A histidine stands on a loop of the target, a DUF6292 domain-containing protein from Actinomycetes, beside a patch of isoleucines and leucines bordered by arginines. A helical minibinder of 73 residues is modelled against this site. Every structure and binding effect described here is computed, not measured.

Target sequence: MYTDPTNRIAAGLGNYVETVARCLGEEALTTDYEANEDLAIAIIMVASRLPTITDRPLLLSWDEVNGWALRIQINDNGETIALSYLGGDVLPEAGDVRQFLEDAALGNHPGSISPPGFRHPNDQDNLERRLSHFG

Starting binder: SLTISEIIDIIIEILIYILENGDDAEFIEIFKNMSKDDRELFIEILKSFVKNVDSKELEKMFNEFIEKIEKII

Co-folded model of the target and the binder:
């Protein structure tokens, strides 16, 4: 029986994102993720704020092309701007994601403004295999 | 001169203000008062932020601001 790779990516992504959220602890307010034939994405709303803009929610986003990014919500419709990308690896250790957020919340500027472009969407590479290790 | 961190904070505030109020006149004056080097860096960083905006309507609005300030440089 052939197993749909999209189903394995979705389960693995959920496990990975929950691992990151667990590492964040009380910082992680909500966690959402979605993986299908067109996309693999996740969002974690976080409690921390930028020290200079305390009235706007922050969130961490993940996608299969650029990995983790810190974003700020800019309106009541939920639209966001990417402030920086963690870089380095599309699936970094959860502790690296936590440190990225902590540095930003201190007013530092961790990561890069430029999206890293790790891969194309739905590339046939080792992402599915790496994600399967989280389940 | 401004640090990169200070420029980023200013850009975020400007983008939010324009979105909420539909008015950029006050920030055009702030931009005019920056040094030439700060203005060039500001535009470079601002363009990078706008490329990653989720909405075509927002992208258009912010690009219109960029067009106004590029005429100053």

At the start, the binder's helix 1 runs past target H109, L83, I53, I74 and R56, while helix 3 and the following loop meet the target strand around I81. Mutations are always in the binder, and each mutant is built from and compared with the best design so far.

## Mutant 1

Q: How do S5Y and F49Y change binding?

A: They leave predicted binding about as it is, and are not kept. In helix 1, Y5 still touches target H109 and adds a hydrogen bond to the target's N108 backbone. In helix 3, Y49 retains the phenylalanine's contacts with target I81, A82 and L83, reaches I113 and hydrogen-bonds to the L83 backbone. The new bonds may only repay the cost of taking hydroxyls out of water.

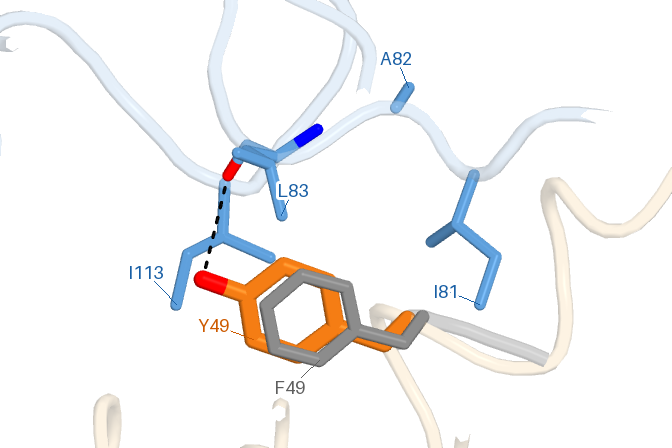
F49Y beside target I81, A82, L83 and I113, with the old side chain gray, the new one orange and target residues blue. These views use one predicted model apiece and draw its polar contacts as dashes; some don't hold up in repeat predictions, and the text doesn't count them.

## Mutant 2

Q: Are S5L and I8Q likely to strengthen binding?

A: No, they are probably neutral, and neither is kept. Both helix 1 positions stay against target H109, and Q8 adds a hydrogen bond to it. The histidine seems to accept both polar and nonpolar neighbours.

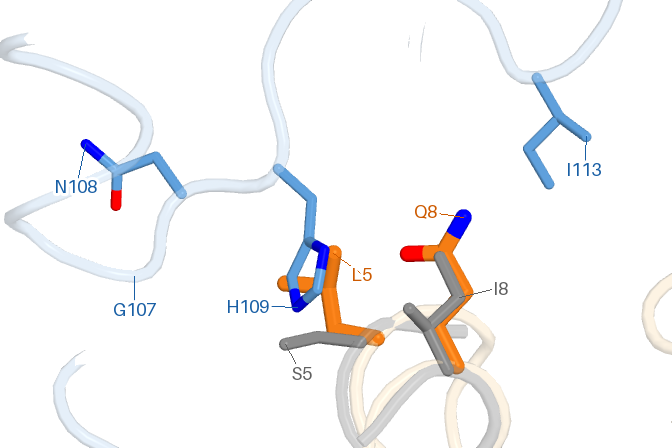
S5L and I8Q near target N108, H109 and I113.

## Mutant 3

Q: Do I16M, I45M and F62R weaken binding?

A: Yes, in the prediction, so they are dropped. I16 had rested against target I53, R56 and I74, while I45 and F62 only grazed target I113 and I74, respectively. The mutant cannot be placed reliably. A charged arginine replacing an aromatic ring could disturb helix 4, but no single cause is established.

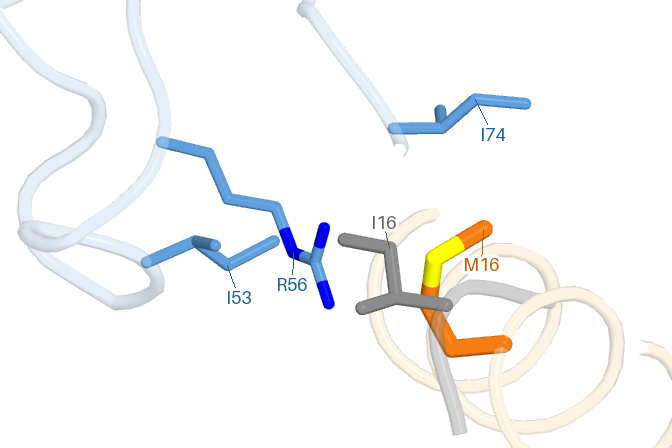
I16M with target I53, R56 and I74.

## Mutant 4

Q: What do I8H and N52Q do to binding?

A: They erode predicted binding and are discarded. I8 had leaned on target H109, and N52, in helix 3, had brushed the target around Y85 and P115. The mutant's position is uncertain, so contacts cannot explain the loss.

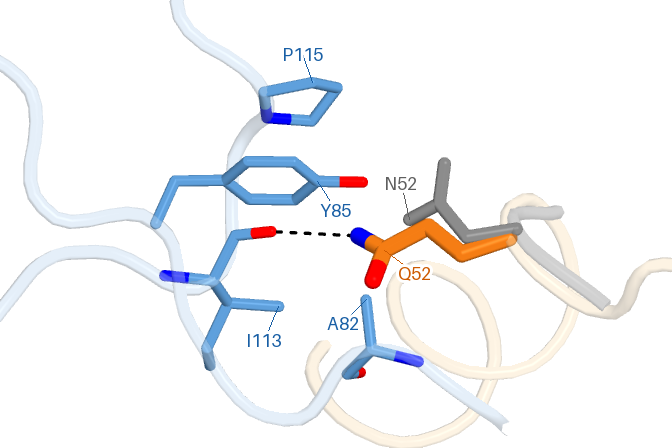
N52Q among target A82, Y85, I113 and P115.

## Mutant 5

Q: Should E20L, F49M and D54H strengthen binding?

A: No, they probably weaken it greatly, and are rejected. They remove the acids that paired with target R56 and R71, along with the ring lying against target I81, A82 and L83. No trustworthy binding arrangement emerges. Losing both salt bridges and a rigid hydrophobic contact together may be too much.

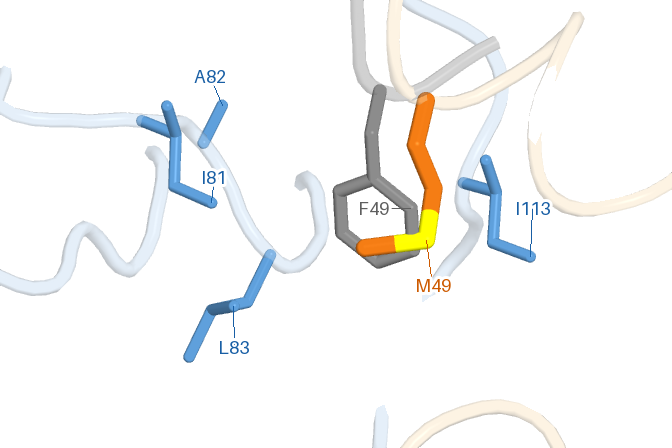
F49M next to target I81, A82, L83 and I113.

## Mutant 6

Q: Do I8L, L19I and F49Y weaken binding?

A: No, predicted binding looks unaffected, and the starting design stays. L8 and I19, isomers of the residues they replace, keep their contacts with target H109 and I74, respectively. Y49 again hydrogen-bonds to the target's L83 backbone and reaches I113, though it leaves I81. Once more, that bond comes with no overall gain.

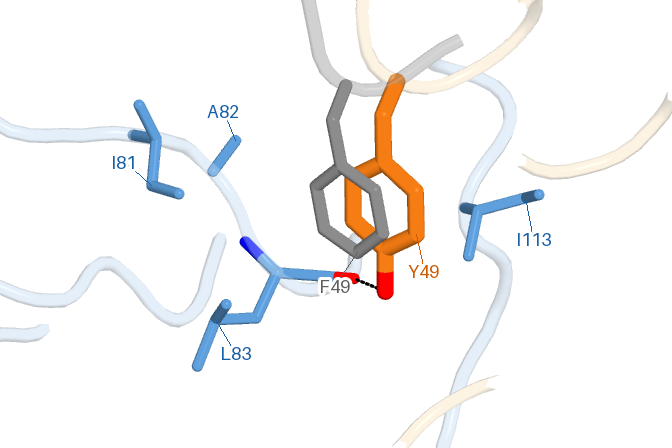
F49Y with target I81, A82, L83 and I113.

## Mutant 7

Q: How do S5N, I12Y and I16T affect binding?

A: They boost predicted binding greatly, and this becomes the best design so far. In helix 1, N5 stays against target H109. Y12 keeps the isoleucine's contacts with target I53 and L83 and extends to H109. The smaller T16 only skims target T52 and I53.

The binder shifts: its L19 meets target R56, its L58 meets target I81, and its E20 loses the salt bridge to R56. A larger residue at 12 and a smaller one at 16 may seat the helix better, though the credit cannot be divided.

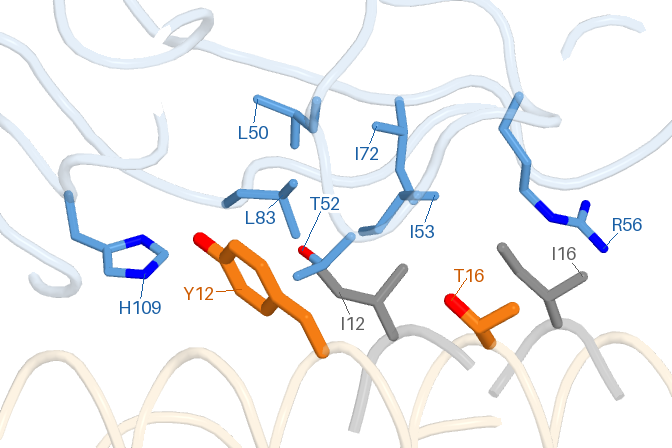
I12Y and I16T with target T52, I53, R56, L83 and H109.

## Mutant 8

Q: Are L15M and D54N likely to strengthen binding?

A: No, predicted binding is much weaker, and both are dropped. L15, in helix 1, had contacted target I81, and the loop residue D54 had paired with target R71. Asparagine lacks that charge and methionine is more flexible than leucine. With no dependable model of the complex, either could be responsible.

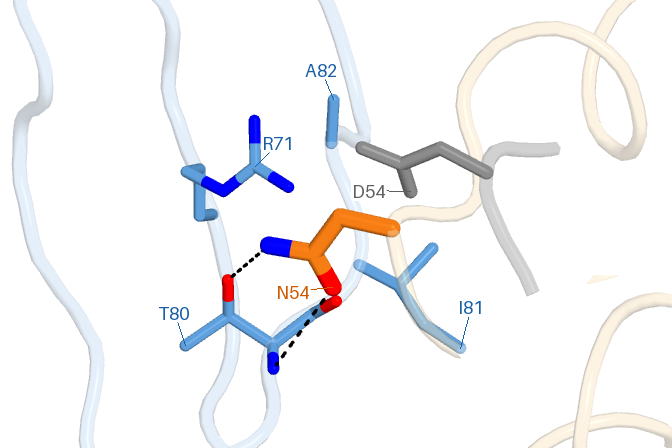
D54N near target R71, T80 and I81.

## Mutant 9

Q: Do S48P and N52Q weaken binding?

A: Yes, sharply in the prediction, so neither stays. P48 loses the serine's faint contact with target I113 and S114. Q52 remains against target P115 and adds a hydrogen bond to Y85, but binder L58 leaves target I81. Proline may distort helix 3, although N52Q also appeared in the weaker mutant 4.

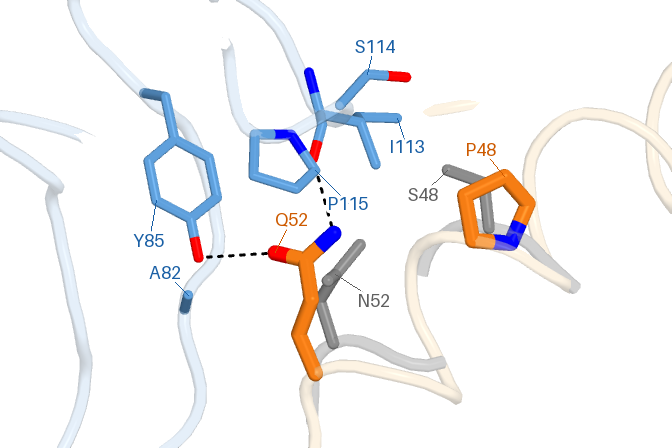
N52Q and S48P near target Y85, I113 and P115, with the old binder laid onto the new pose.

## Mutant 10

Q: What do E20D and S55V do to binding?

A: They boost predicted binding, and both are carried forward. The shorter D20 restores the salt bridge to target R56, though it remains near the like charge of target D55. In the binder's loop, S55 had only grazed target E79 and I81, whereas V55 nestles against target I74 and I81, a natural fit for valine. These gains apparently outweigh the loss of binder D54's salt bridge to target R71.

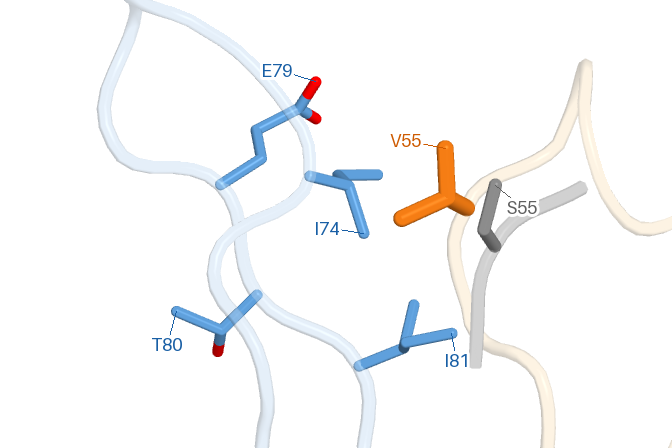
S55V beside target I74, E79 and I81.

## Mutant 11

Q: Should Y12L and D20E strengthen binding?

A: No, they probably weaken it, and are not kept. L12 only brushes target I53, L83 and H109, which tyrosine contacted fully. E20 loses the salt bridge to target R56 while staying near target D55. Binder D54 regains target R71, but that does not appear to compensate.

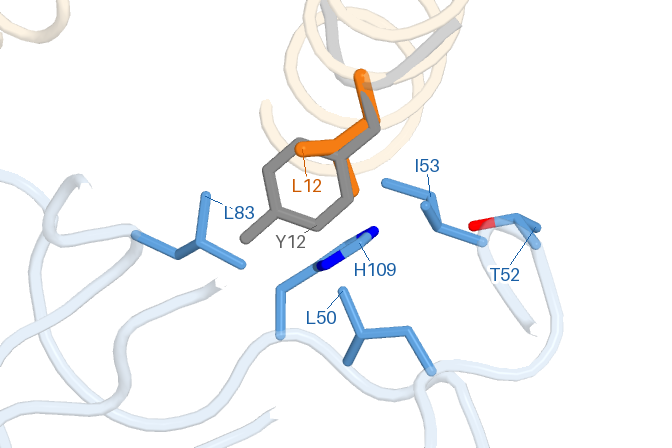
Y12L with target T52, I53, L83 and H109.

## Mutant 12

Q: Do I4E and I8K weaken binding?

A: No, they are predicted to strengthen it, giving a new best design so far. Position 4 makes no consistent target contact before or after. K8 keeps the contact with target H109 and also reaches I113, plausibly through its long hydrocarbon stem. Binder Y12 gains target T52, binder V53 gains target I81, and binder N52 trades target P115 for A82. E4 and K8 might also stabilize helix 1 by pairing one turn apart.

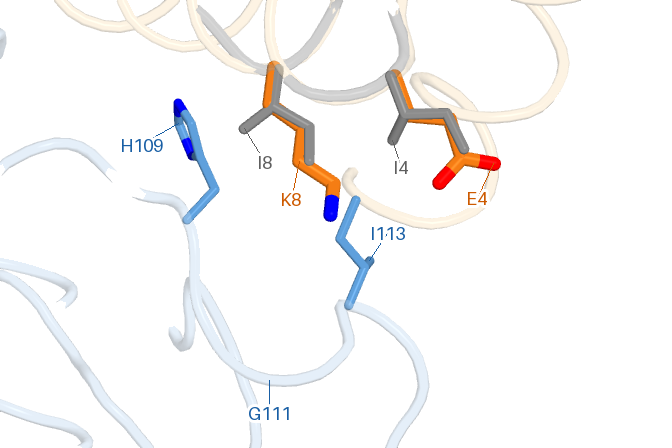
I8K and I4E near target H109, G111 and I113.

## Mutant 13

Q: How do T16I, L19D and D54S change binding?

A: They erode predicted binding and are discarded. I16 presses against target I53 and R56, where threonine made little contact. D19 forms a salt bridge with target R56 but gives up leucine's contact with I74. S54 hydrogen-bonds to target R71 and the T80 backbone. The polar gains may not repay the lost hydrophobic contact or the added bulk at 16.

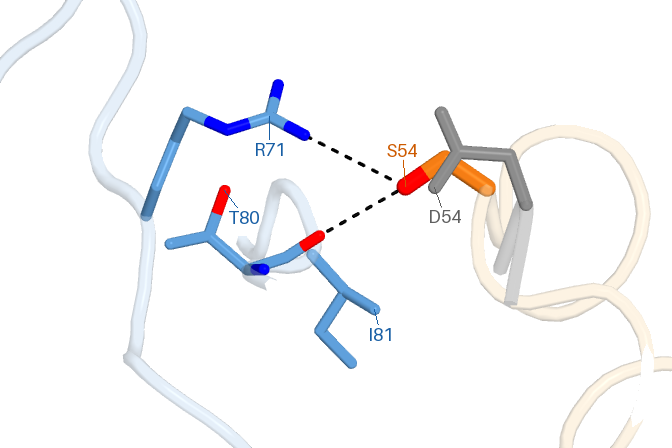
D54S beside target R71, T80 and I81.

## Mutant 14

Q: Are Y12I and E13L likely to strengthen binding?

A: No, they probably weaken it severely, and are rejected. I12 touches target L50 and I53 but loses T52, L83 and H109. L13 just grazes target T52, where glutamate had no lasting contact. Binder K8 also leaves target I113. Isoleucine seems too short to span the site as tyrosine does.

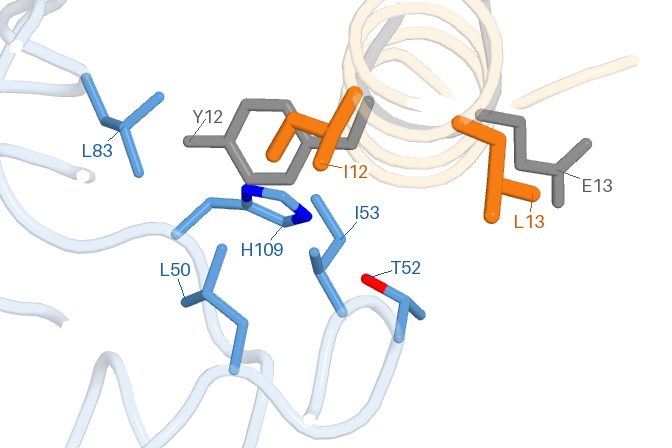
Y12I among target L50, T52, I53, L83 and H109.

## Mutant 15

Q: Do E13L and D54S weaken binding?

A: No, predicted binding is about the same, and the best design so far stands. L13 again skims target T52. S54 hydrogen-bonds to the target's T80 backbone, where aspartate made only light contact. Since E13L is tolerated here, Y12I is the likelier cause of mutant 14's decline.

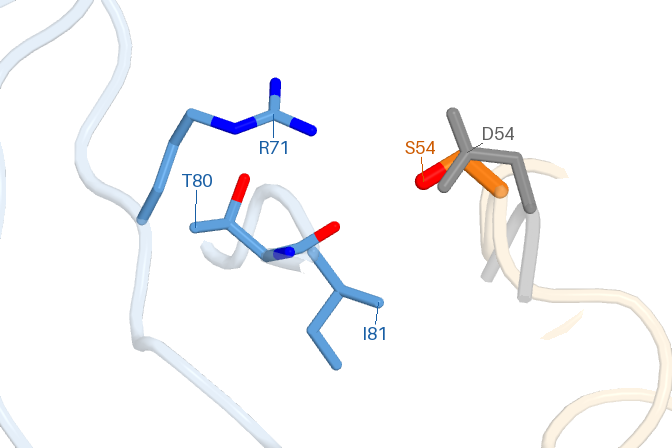
D54S with target R71, T80 and I81.

## Mutant 16

Q: What do T16I and F49L do to binding?

A: They erode predicted binding and are dropped. L49 keeps the contact with target L83 and adds I113, while I16 again meets target I53 and R56. However, binder Y12, L15 and L19 lose target T52, I81 and R56, respectively. The larger residue at 16 may nudge helix 1 out of place, though losing the ring at 49 could also matter.

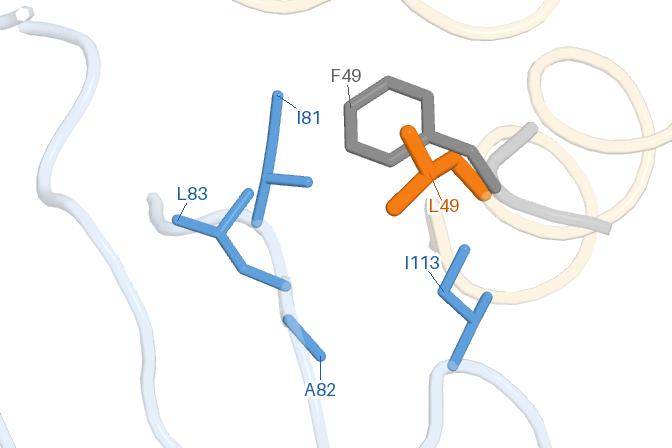
F49L near target I81, A82, L83 and I113.

## Mutant 17

Q: Should T16I and V53A strengthen binding?

A: No, predicted binding falls steeply, so neither is kept. I16 gains target I53 and R56, and binder Y12 again loses target T52. In the binder's loop, A53 appears too short to maintain valine's contact with target I81, which may add to any cost of T16I.

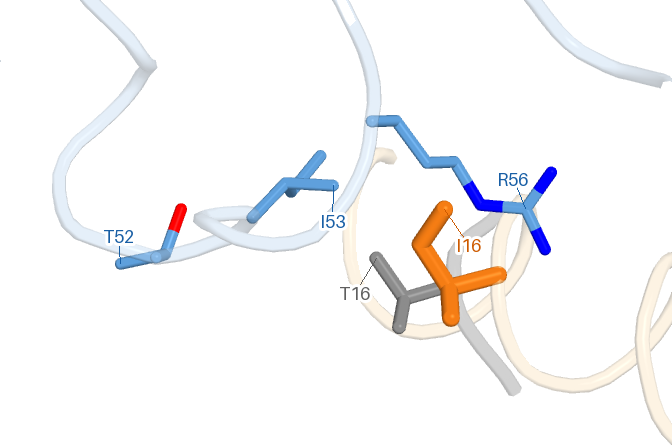
T16I beside target T52, I53 and R56.

## Mutant 18

Q: Do Y12I and V55S weaken binding?

A: Yes, greatly in the prediction, and both are discarded. I12 retains target I53 and L83 but loses T52 and H109. S55 hydrogen-bonds to target E79 but gives up valine's contact with I74. One hydrogen bond seems a poor trade for reduced packing in both places.

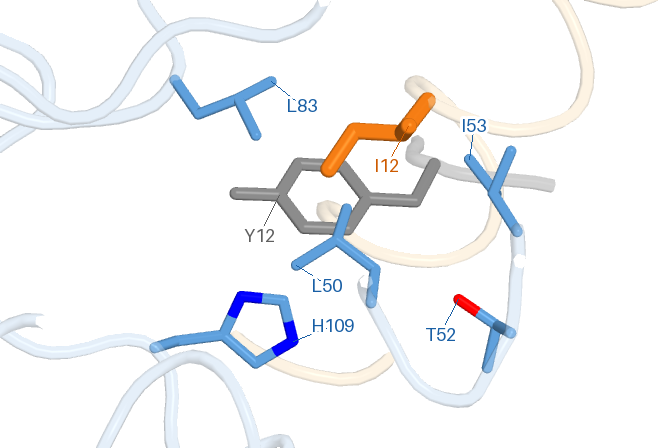
Y12I with target T52, I53, L83 and H109.

## Mutant 19

Q: How do V53T and D54G affect binding?

A: They erode predicted binding and are not kept. T53 resembles valine in shape but carries a hydroxyl, and only brushes target I81. G54 loses aspartate's light contacts with target R71, T80 and I81. A more polar, more flexible loop may sit less well on this strand.

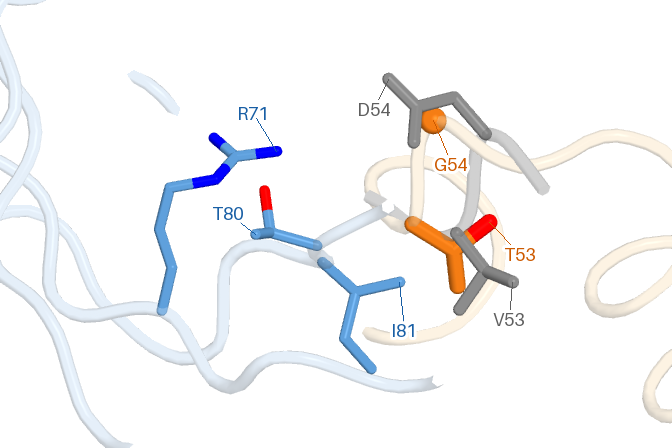
V53T and D54G near target R71, T80 and I81.

## The resulting design

The best design overall is mutant 12, carrying I4E, S5N, I8K, I12Y, I16T, E20D and S55V. It is predicted to bind far better than the starting design, with a confidently modelled interface.

Final binder: SLTENEIKDIIYEILTYILDNGDDAEFIEIFKNMSKDDRELFIEILKSFVKNVDVKELEKMFNEFIEKIEKII

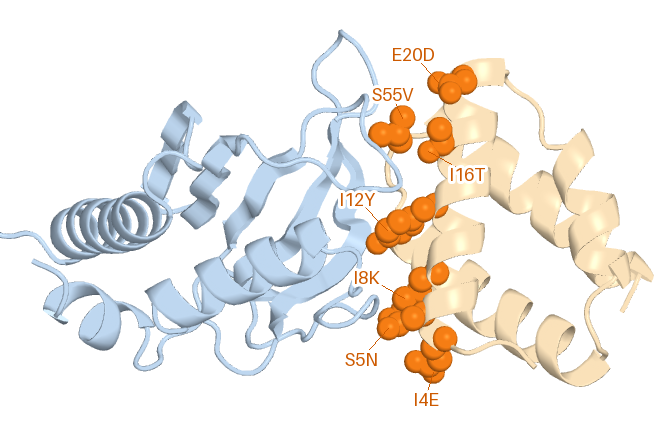
The whole final complex, with the target pale blue, the binder pale orange and side chains that differ from the start as orange spheres.

## What this target wants

The predictions favor tyrosine at binder position 12, spanning target T52, I53, L83 and H109, with a small threonine at 16. Binder N5, K8 and D9 surround target H109, and a short acid at 20 pairs with target R56. Hydrophobic side chains carry much of the rest: binder L15, V53 and L58 against target I81, L19 and V55 against target I74, and F49 against target L83. Binder N52 adds a hydrogen bond to the target's I113 backbone.

They disfavor leucine or isoleucine at 12, a return to isoleucine at 16, glutamine at 52, proline in helix 3, and smaller or more polar residues at 19, 53 and 55. Each was tested alongside other mutations, so these preferences are inferences. Extra hydrogen bonds repeatedly bring no predicted gain, and the models favor preserving the hydrophobic fit over trading it for polar contacts.